Side-chain edits in a nanobody against a calcium binding protein

The target is a calcium binding protein from Streptomycetaceae.

Target sequence: MRALGRAELEALIAEATVDAYGEDEELTGLFTMIEESLAVPFGTTVLGVEVIVRGVDLAQDGRIVALCSRGTARQRIGILELPMPTPAPDGVEWIEAYRHWSR

Starting nanobody, numbered sequentially along the chain: EVQLVESGGGVVQPGGSLRLSCAASGFRFKLYAMSWVRQAPGKGPEWVSYISSIRGITRYADSVKGRFTISRDNSKNTLYLQMNSLRPEDTALYYCAKPKRPGRREELDLSSQGTLVTVSS

A model of the two together, with the target as the first chain:
């Protein structure tokens, strides 16, 4: 997927945050778009180690995290810190919208 | 499927206290801002209080500020309203309410039964 421009990212944010009352509701709107749209499972490589992303969650501290596994090991990795594979999974534009919103 | 079940209402004297609870099921409670709404006999609904989903930012109607405290426990899918210094005008059927979608402040759903609070001397 090509890199999205500022206007495209702002349109995605506007869609995810329609009628949001405040920052918490903006975040849960963006999380909902990621959860509904990101094609899981997908594989990616983190520091030379292959992991499977099986889903996403909203952590108690307000970060959106990827639910990652390797065999029986499980780890939650911030979605903004997760390298995307090539080709990227469908729905990655919502991660980029979240990245832009969080700046 | 979505259920909101209120409890904790009762009859109290002016100046008394009650703690209302709202048990939520059928949706991902932690993603939703929540509200308390009340309806006195023969009157329309009145918004009472609001709490945001993550940080728990609260707002109150002027008529209840300083007397009521909204809170939530996302691990138990439960919303609370601590009501202190109750007055006869607080007599109403109390409902917890959620918006239709997370992150939105759209129309609140008041389809539950509510819990009755009667403040009478």
């Amino acid at each position: 997927m090509r890199a999205l421009g500022r206007a495209e990212l702002e349109a995605l944010i506007a869609e995810a945050t329609v009628d949001a009352y405040g920052e918490d509701e903006e975040l849960t709107g963006l999380f909902t778009m990621i959860e509904e749209s990101l094609a899981v499972p997908f594989g990616t490589t983190v520091l030379g180690v292959e992991v499977i992303v099986r889903g996403v969650d909203l952590a108690q501290d307000g970060r959106i995290v990827a639910l990652c596994s390797r065999g029986t090991a499980r780890q939650r990795i911030g979605i903004l810190e997760l390298p995307m594979p090539t080709p990227a999974p469908d729905g990655v534009e919502w991660i980029e919208a979240y990245r832009h919103w969080s700046r | 499927e979505v259920q909101l079940v209120e409890s904790g209402g009762g009859v109290v004297q002016p100046g008394g206290s009650l703690r209302l609870s709202c048990a939520a099921s059928g949706f991902r409670f932690k993603l939703y801002a929540m509200s308390w709404v009340r309806q006195a006999p023969g009157k329309g609904p009145e918004w009472v209080s609001y709490i945001s989903s993550i940080r728990g930012i609260t707002r109150y109607a002027d008529s209840v500020k300083g007397r009521f405290t909204i809170s939530r426990d996302n691990s138990k899918n439960t919303l609370y309203l601590q009501m202190n210094s109750l007055r006869p005008e607080d007599t109403a059927l109390y409902y917890c309410a959620k918006p239709k979608r997370p992150g939105r402040r759209e129309e609140l759903d008041l389809s539950s039964q509510g819990t009755l609070v009667t403040v009478s001397s």

All structures and outcomes described here are computed predictions, unverified by measurement.

1. Arg104→Lys changes a binder residue that hydrogen-bonds to the backbone of target Glu15 and rests against Val18. With this edit, binding should stay about the same, so the starting design remains the reference. Lysine keeps both contacts and adds bonds to the target backbone at Ala16 and Val18, apparently for no net gain.

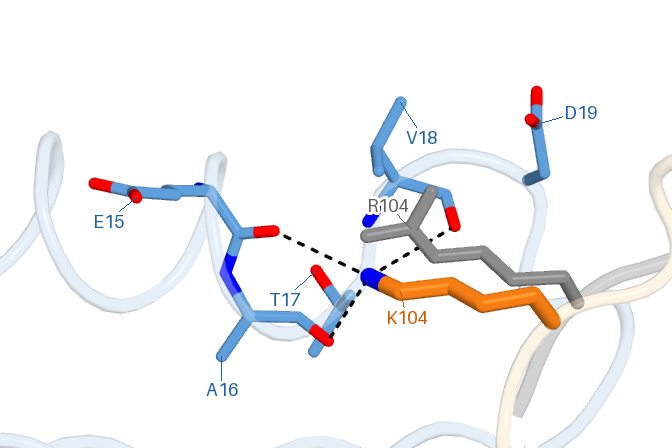
Arg104→Lys, with the old side chain gray, the new one orange and target residues Glu15 to Asp19 blue. Dashes in these pictures mark polar contacts in a single prediction; a bond that most other predictions lack is treated as absent in the text.

2. Leu31→Ser/Ser53→Lys replaces a leucine touching target Phe31 and Thr28, and a serine whose backbone bonds to target Glu25. The predicted interface is far less stable. No reliable binding arrangement emerges; lost hydrophobic contact or lysine's bulk could be responsible.

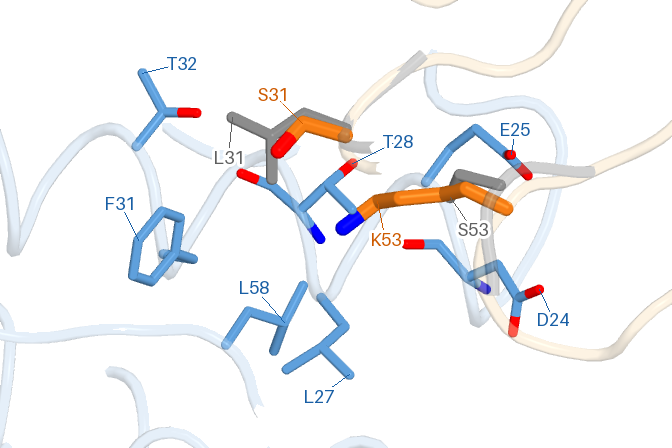
Leu31→Ser/Ser53→Lys laid onto the reference pose, near target Glu25, Thr28 and Phe31.

3. Tyr50→Val/Ser53→Asp/Arg59→Leu alters Tyr50, which contacts target Tyr21 and Glu25, Ser53, which bonds to Glu25, and Arg59, which grazes Tyr21. This candidate is predicted to bind more loosely. Val50 and Leu59 make no lasting contact, while Asp53 bonds to target Thr28 but lies near Asp24. Charge repulsion and the missing ring may outweigh a new salt bridge from binder Arg105 to target Glu25.

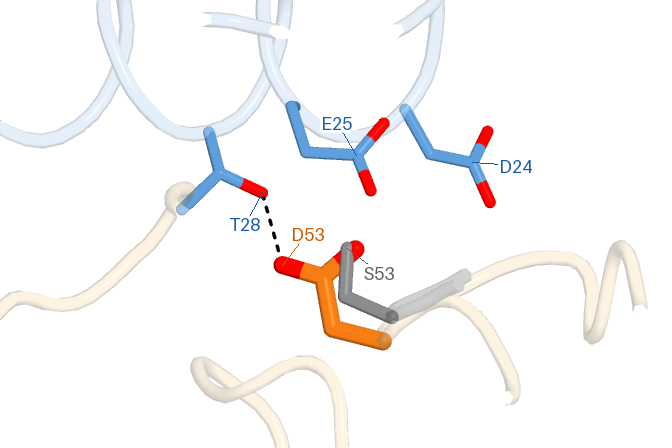
Ser53→Asp beside target Asp24, Glu25 and Thr28.

4. Consider Ser52→Thr/Gly103→Val/Arg105→Ile, at residues that hydrogen-bond to target Asp24, Thr28 and Asp19, respectively. Predicted binding worsens greatly, and the binder cannot be placed with confidence. All three new side chains branch close to the backbone and may crowd the interface.

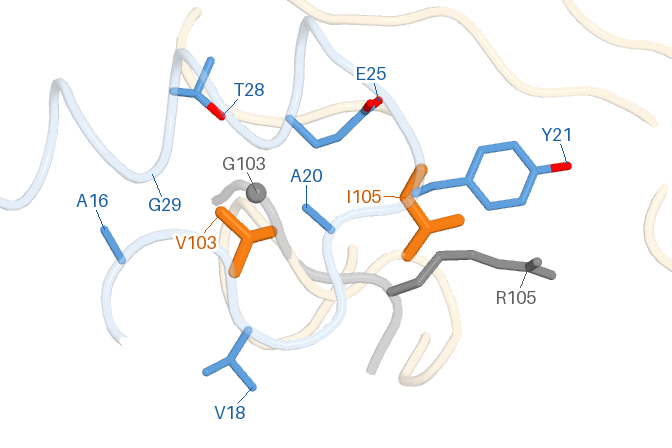
Gly103→Val/Arg105→Ile near target Val18, Tyr21 and Thr28.

5. Tyr50→Met/Arg55→Asn/Arg104→Leu removes the ring against target Tyr21, the salt bridges to Glu23 and Asp24, and the side chain bonded to Glu15. When these edits are applied, binding should weaken sharply. The complex is left uncertain, perhaps because two positive charges are withdrawn from an acidic site.

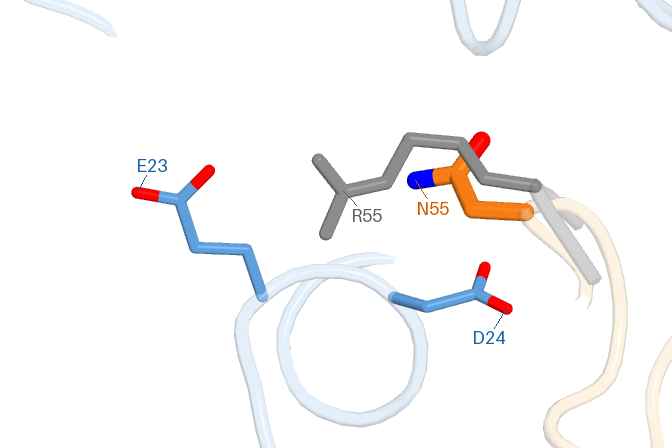
Arg55→Asn beside target Glu23 and Asp24.

6. Ala33→Tyr/Ser53→Asp/Arg101→Gly changes two residues touching target Glu25 and an arginine with no steady partner. The modelled interface is much less stable, with no dependable geometry. A large ring and an added acid may both be unwelcome near Glu25.

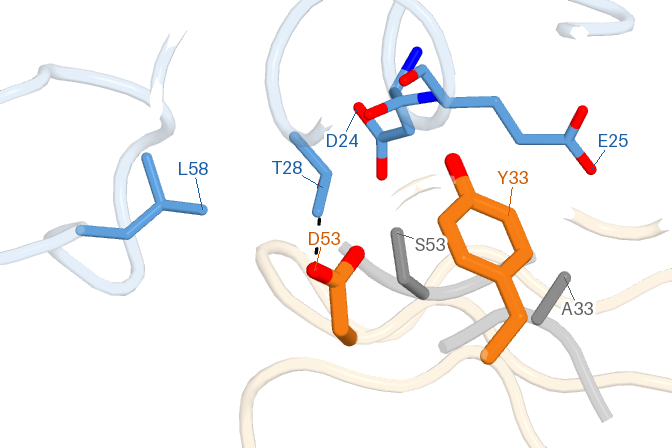
Ala33→Tyr/Ser53→Asp near target Asp24, Glu25 and Thr28.

7. Ile54→Asn/Arg55→Tyr replaces an isoleucine nestled among target Asp24, Leu27, Thr28 and Leu58, and the arginine paired with Glu23 and Asp24. The candidate is expected to bind far more loosely. It finds no clear placement, plausibly because hydrophobic packing and charge pairing disappear together.

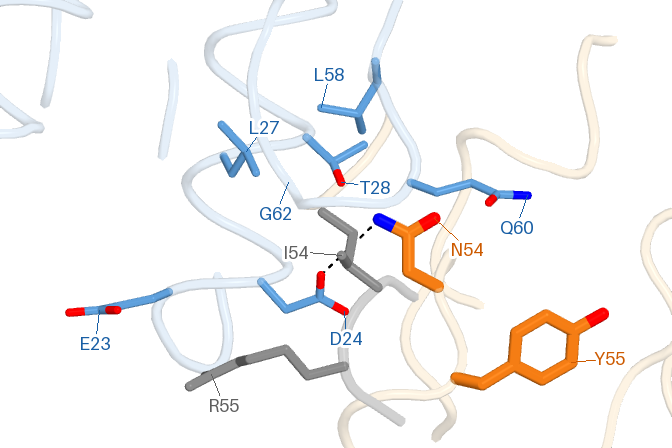
Ile54→Asn/Arg55→Tyr near target Glu23, Asp24, Leu27 and Leu58.

8. Consider Ser52→Asn/Ser53→His/Arg105→Thr, at residues bonded to target Asp24, Glu25 and Asp19, respectively. Predicted binding is about unchanged. Asn52 retains the Asp24 bond, His53 bonds to target Thr28, and Thr105 keeps the backbone pairing with Asp19 while adding bonds there and at Tyr21. These gains may offset losses elsewhere, including binder Ile54's contact with target Leu27.

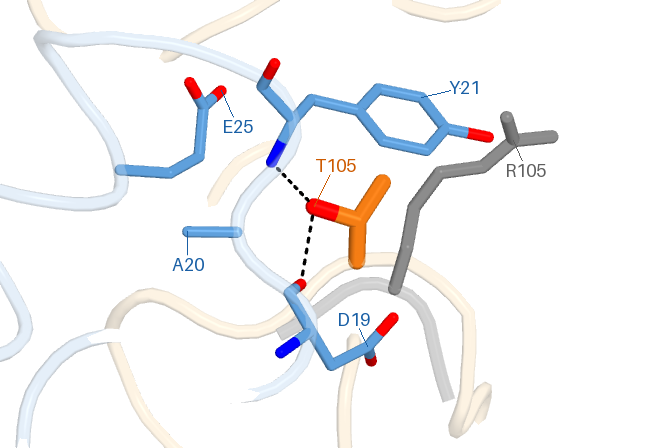
Arg105→Thr beside target Asp19, Ala20 and Tyr21.

9. Ala33→Arg/Arg104→Pro changes the alanine against target Glu25 and the arginine at target Glu15 and Val18. With these edits, binding should weaken greatly. No trustworthy complex results: arginine may not fit at position 33 despite its complementary charge, or proline may distort its loop.

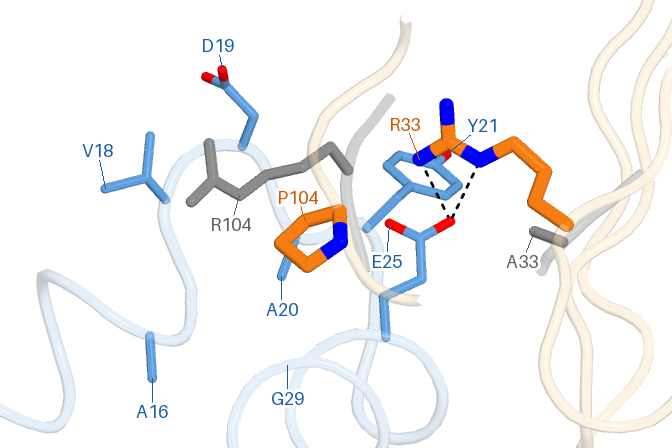
Ala33→Arg/Arg104→Pro near target Val18, Tyr21 and Glu25.

10. Ser53→His/Arg55→Asn/Glu106→Arg alters the serine at target Glu25, the arginine bridging Glu23 and Asp24, and a glutamate without lasting contact. The predicted interface is far less stable and poorly defined. Since His53 is tolerated in candidate 8, suspicion falls on the lost salt bridges, although the charge reversal at 106 may contribute.

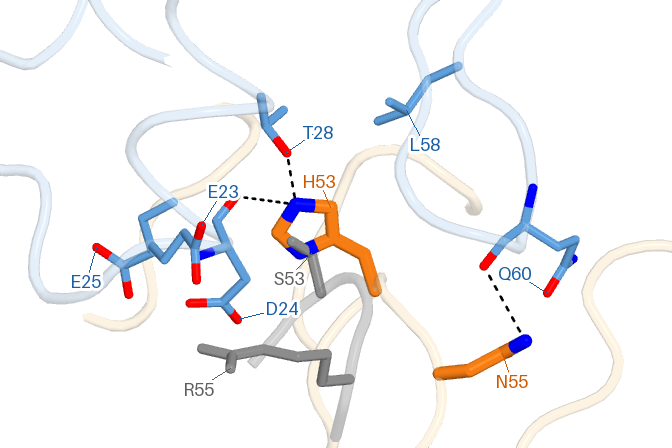
Ser53→His/Arg55→Asn near target Glu23, Asp24 and Glu25.

11. Gly103→Arg adds a side chain where the binder's backbone bonds to target Thr28. The candidate is predicted to bind much more loosely and has no settled orientation. A long, charged group probably suits this patch poorly, even on an acidic target.

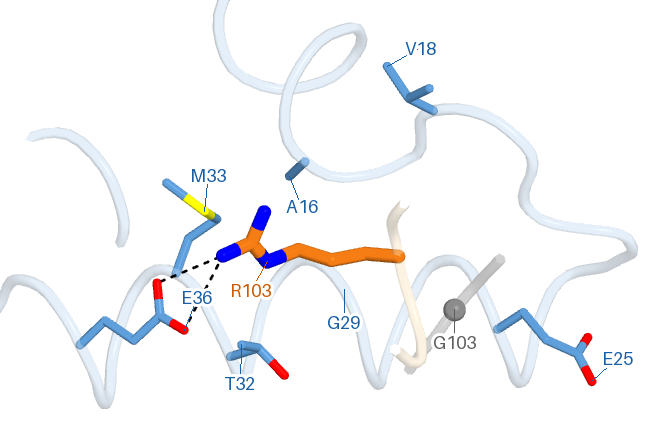
Gly103→Arg near target Ala16, Gly29, Thr32 and Met33.

12. Consider Leu31→Phe/Ile54→Ser, where the leucine meets target Phe31 and the isoleucine meets target Leu27 and Leu58. Expected binding falls steeply, leaving no credible arrangement. Serine likely leaves the hydrophobic patch uncovered, and the new ring may be too large.

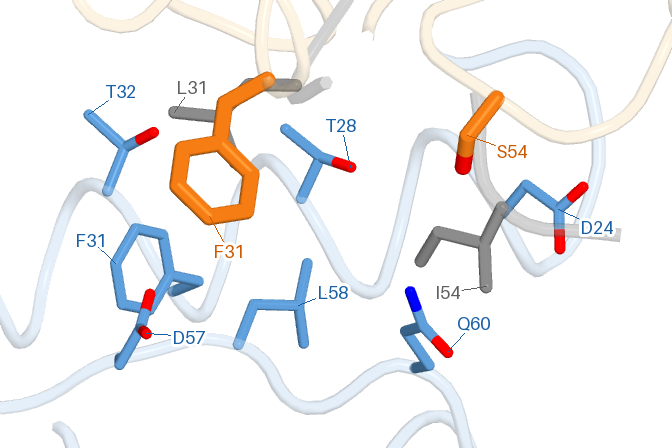
Leu31→Phe/Ile54→Ser near target Asp24, Phe31 and Leu58.

13. Leu31→His/Ile54→Leu changes the same two neighbours of target Phe31, Leu27 and Leu58. When the pair is applied, binding should again weaken sharply. The contacts cannot be assigned, but histidine's polarity or leucine's different branching could spoil the fit.

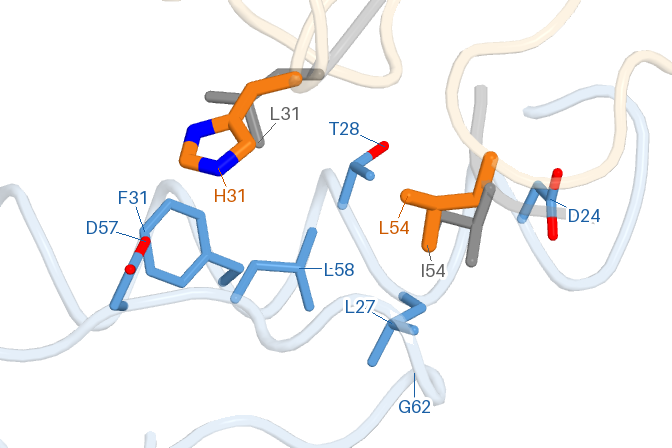
Leu31→His/Ile54→Leu near target Leu27, Phe31 and Leu58.

14. Ser53→Pro replaces the serine whose backbone bonds to target Glu25. The predicted interface is more stable, and this candidate becomes the reference. Proline lies against target Asp24 and Thr28, and binder Tyr50 and Pro102 gain packing, although Gly103 and Arg105 lose their backbone bonds to target Thr28 and Asp19. The compact ring probably fits the helix surface while stiffening its own loop.

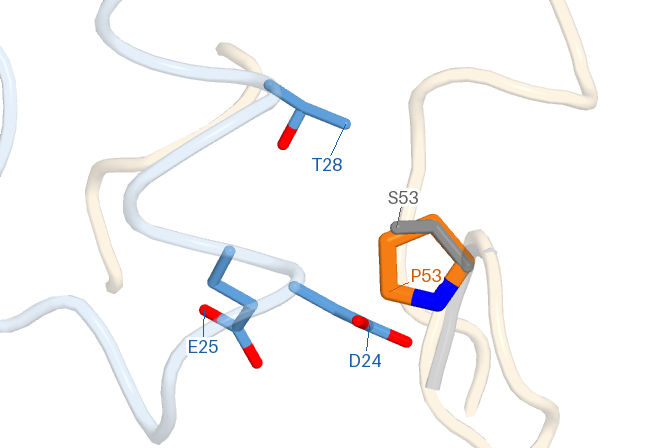
Ser53→Pro beside target Asp24, Glu25 and Thr28.

15. Arg104→Val/Arg105→Met replaces arginines that together contact target Glu15, Val18, Asp19 and Tyr21. The candidate is expected to bind more loosely than the new reference. Val104 only brushes the target, Met105 keeps just Tyr21, and binder Arg101 loses a salt bridge that the reference makes with target Glu36. This stretch of the target seems to prefer side chains that donate hydrogen bonds.

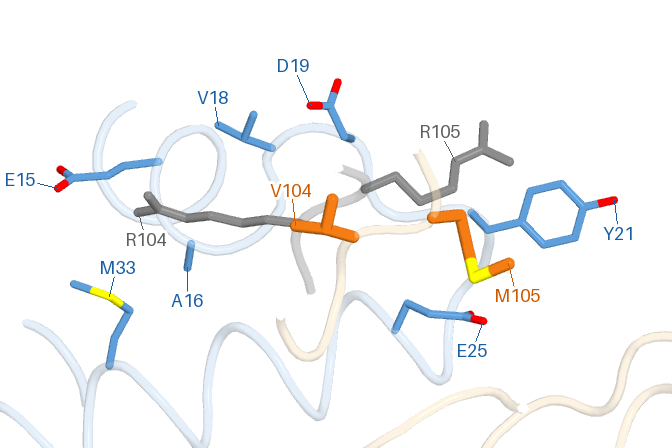
Arg104→Val/Arg105→Met near target Glu15, Val18, Asp19 and Tyr21.

16. Consider Lys30→Tyr/Arg55→Lys/Glu106→Thr: Lys30 pairs with target Asp57 and bonds to Leu58, Arg55 now pairs with target Asp24, and Glu106 has no steady partner. Predicted binding improves, and all three edits enter the reference. Tyr30 hydrogen-bonds to Asp57, Lys55 forms a salt bridge with target Glu23 while still touching Asp24, and Thr106 remains free. Keeping a cation at 55 while shedding an acid at 106 may help, but no edit is tested alone.

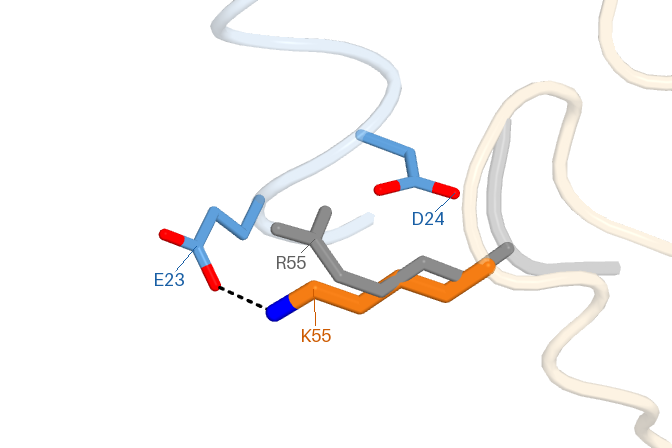
Arg55→Lys beside target Glu23 and Asp24.

17. Arg101→His/Gly103→Leu changes the arginine paired with target Glu36 and the glycine whose backbone again bonds to target Thr28. With these edits, binding should strengthen, and both are carried forward. His101 hydrogen-bonds to Glu36, Leu103 settles among target Ala16, Gly29, Thr32 and Met33, and binder Arg105 gains contacts along target Ala16 to Val18. Covering this largely nonpolar patch is a plausible benefit, which would also account for arginine's poor showing at 103.

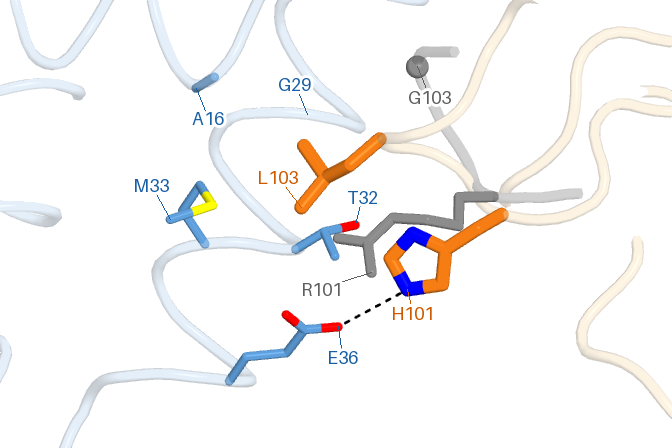
Arg101→His/Gly103→Leu near target Ala16, Met33 and Glu36, with the old binder laid onto the new pose.

18. Pro53→Ser/His101→Lys removes the proline against target Asp24 and Thr28 and the histidine bonded to target Glu36. The modelled interface is far less stable. Ser53 makes only a backbone bond to Asp24, Lys101 finds no lasting partner, and binder Leu103 loses target Ala16 and Met33. This agrees with proline's value in candidate 14, though lysine may share the blame.

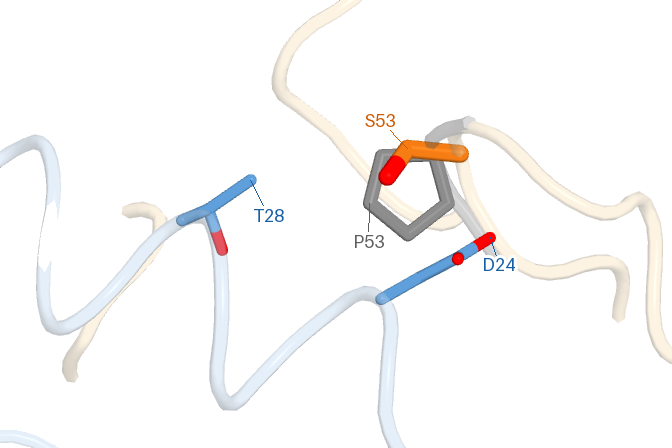
Pro53→Ser beside target Asp24 and Thr28.

19. Ser52→His/Arg59→Val/Pro102→Phe alters a serine bonded to target Asp24, an arginine now bonded to target Tyr21, and a proline skimming target Thr28 and Thr32. The candidate is predicted to bind far more loosely. No convincing complex forms, possibly because two bulky rings intrude as hydrogen bonds are lost.

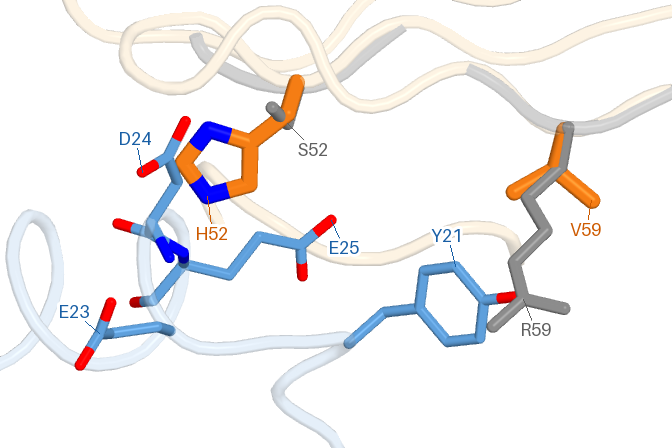
Ser52→His/Arg59→Val laid onto the reference pose, near target Tyr21 and Asp24.

The best design is candidate 17, which carries Lys30→Tyr/Ser53→Pro/Arg55→Lys/Arg101→His/Gly103→Leu/Glu106→Thr. Its interface is modelled with confidence, and its predicted binding is far better than that of the starting nanobody.

Final sequence: EVQLVESGGGVVQPGGSLRLSCAASGFRFYLYAMSWVRQAPGKGPEWVSYISPIKGITRYADSVKGRFTISRDNSKNTLYLQMNSLRPEDTALYYCAKPKHPLRRTELDLSSQGTLVTVSS

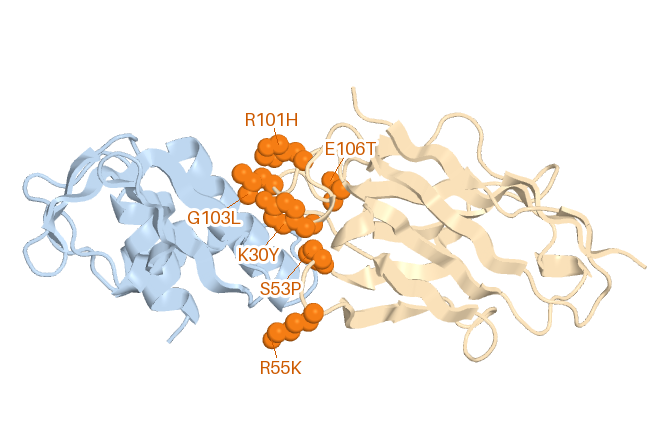
The final complex, with the target pale blue, the binder pale orange and side chains that differ from the start as orange spheres.

The predictions favor a binder that combines close nonpolar packing with well-placed partners for the target's acids. Proline at binder position 53, against target Asp24 and Thr28, is the only improvement isolated by a single edit. Aliphatic side chains supply further packing: Leu31 on target Phe31, Ile54 on target Leu27 and Leu58, and Leu103 among target Ala16, Gly29, Thr32 and Met33.

Among polar contacts, they favor a cation at 55 for target Glu23 and Asp24, a small hydrogen-bonding residue at 52 for Asp24, and tyrosine at 50 for Tyr21 and Glu25. Positions 104 and 105 appear to suit hydrogen-bond donors that reach the target's backbone. Binder Arg28, Tyr30, Arg59 and His101 complete the interface at target Glu35, Asp57, Tyr21 and Glu36, respectively.

The predictions disfavor arginine at 103. On the weaker evidence of combined edits, they also discourage bulk at 33, charge at 53, replacement of Leu31 or Ile54, a neutral residue at 55, and nonpolar side chains at 104 and 105.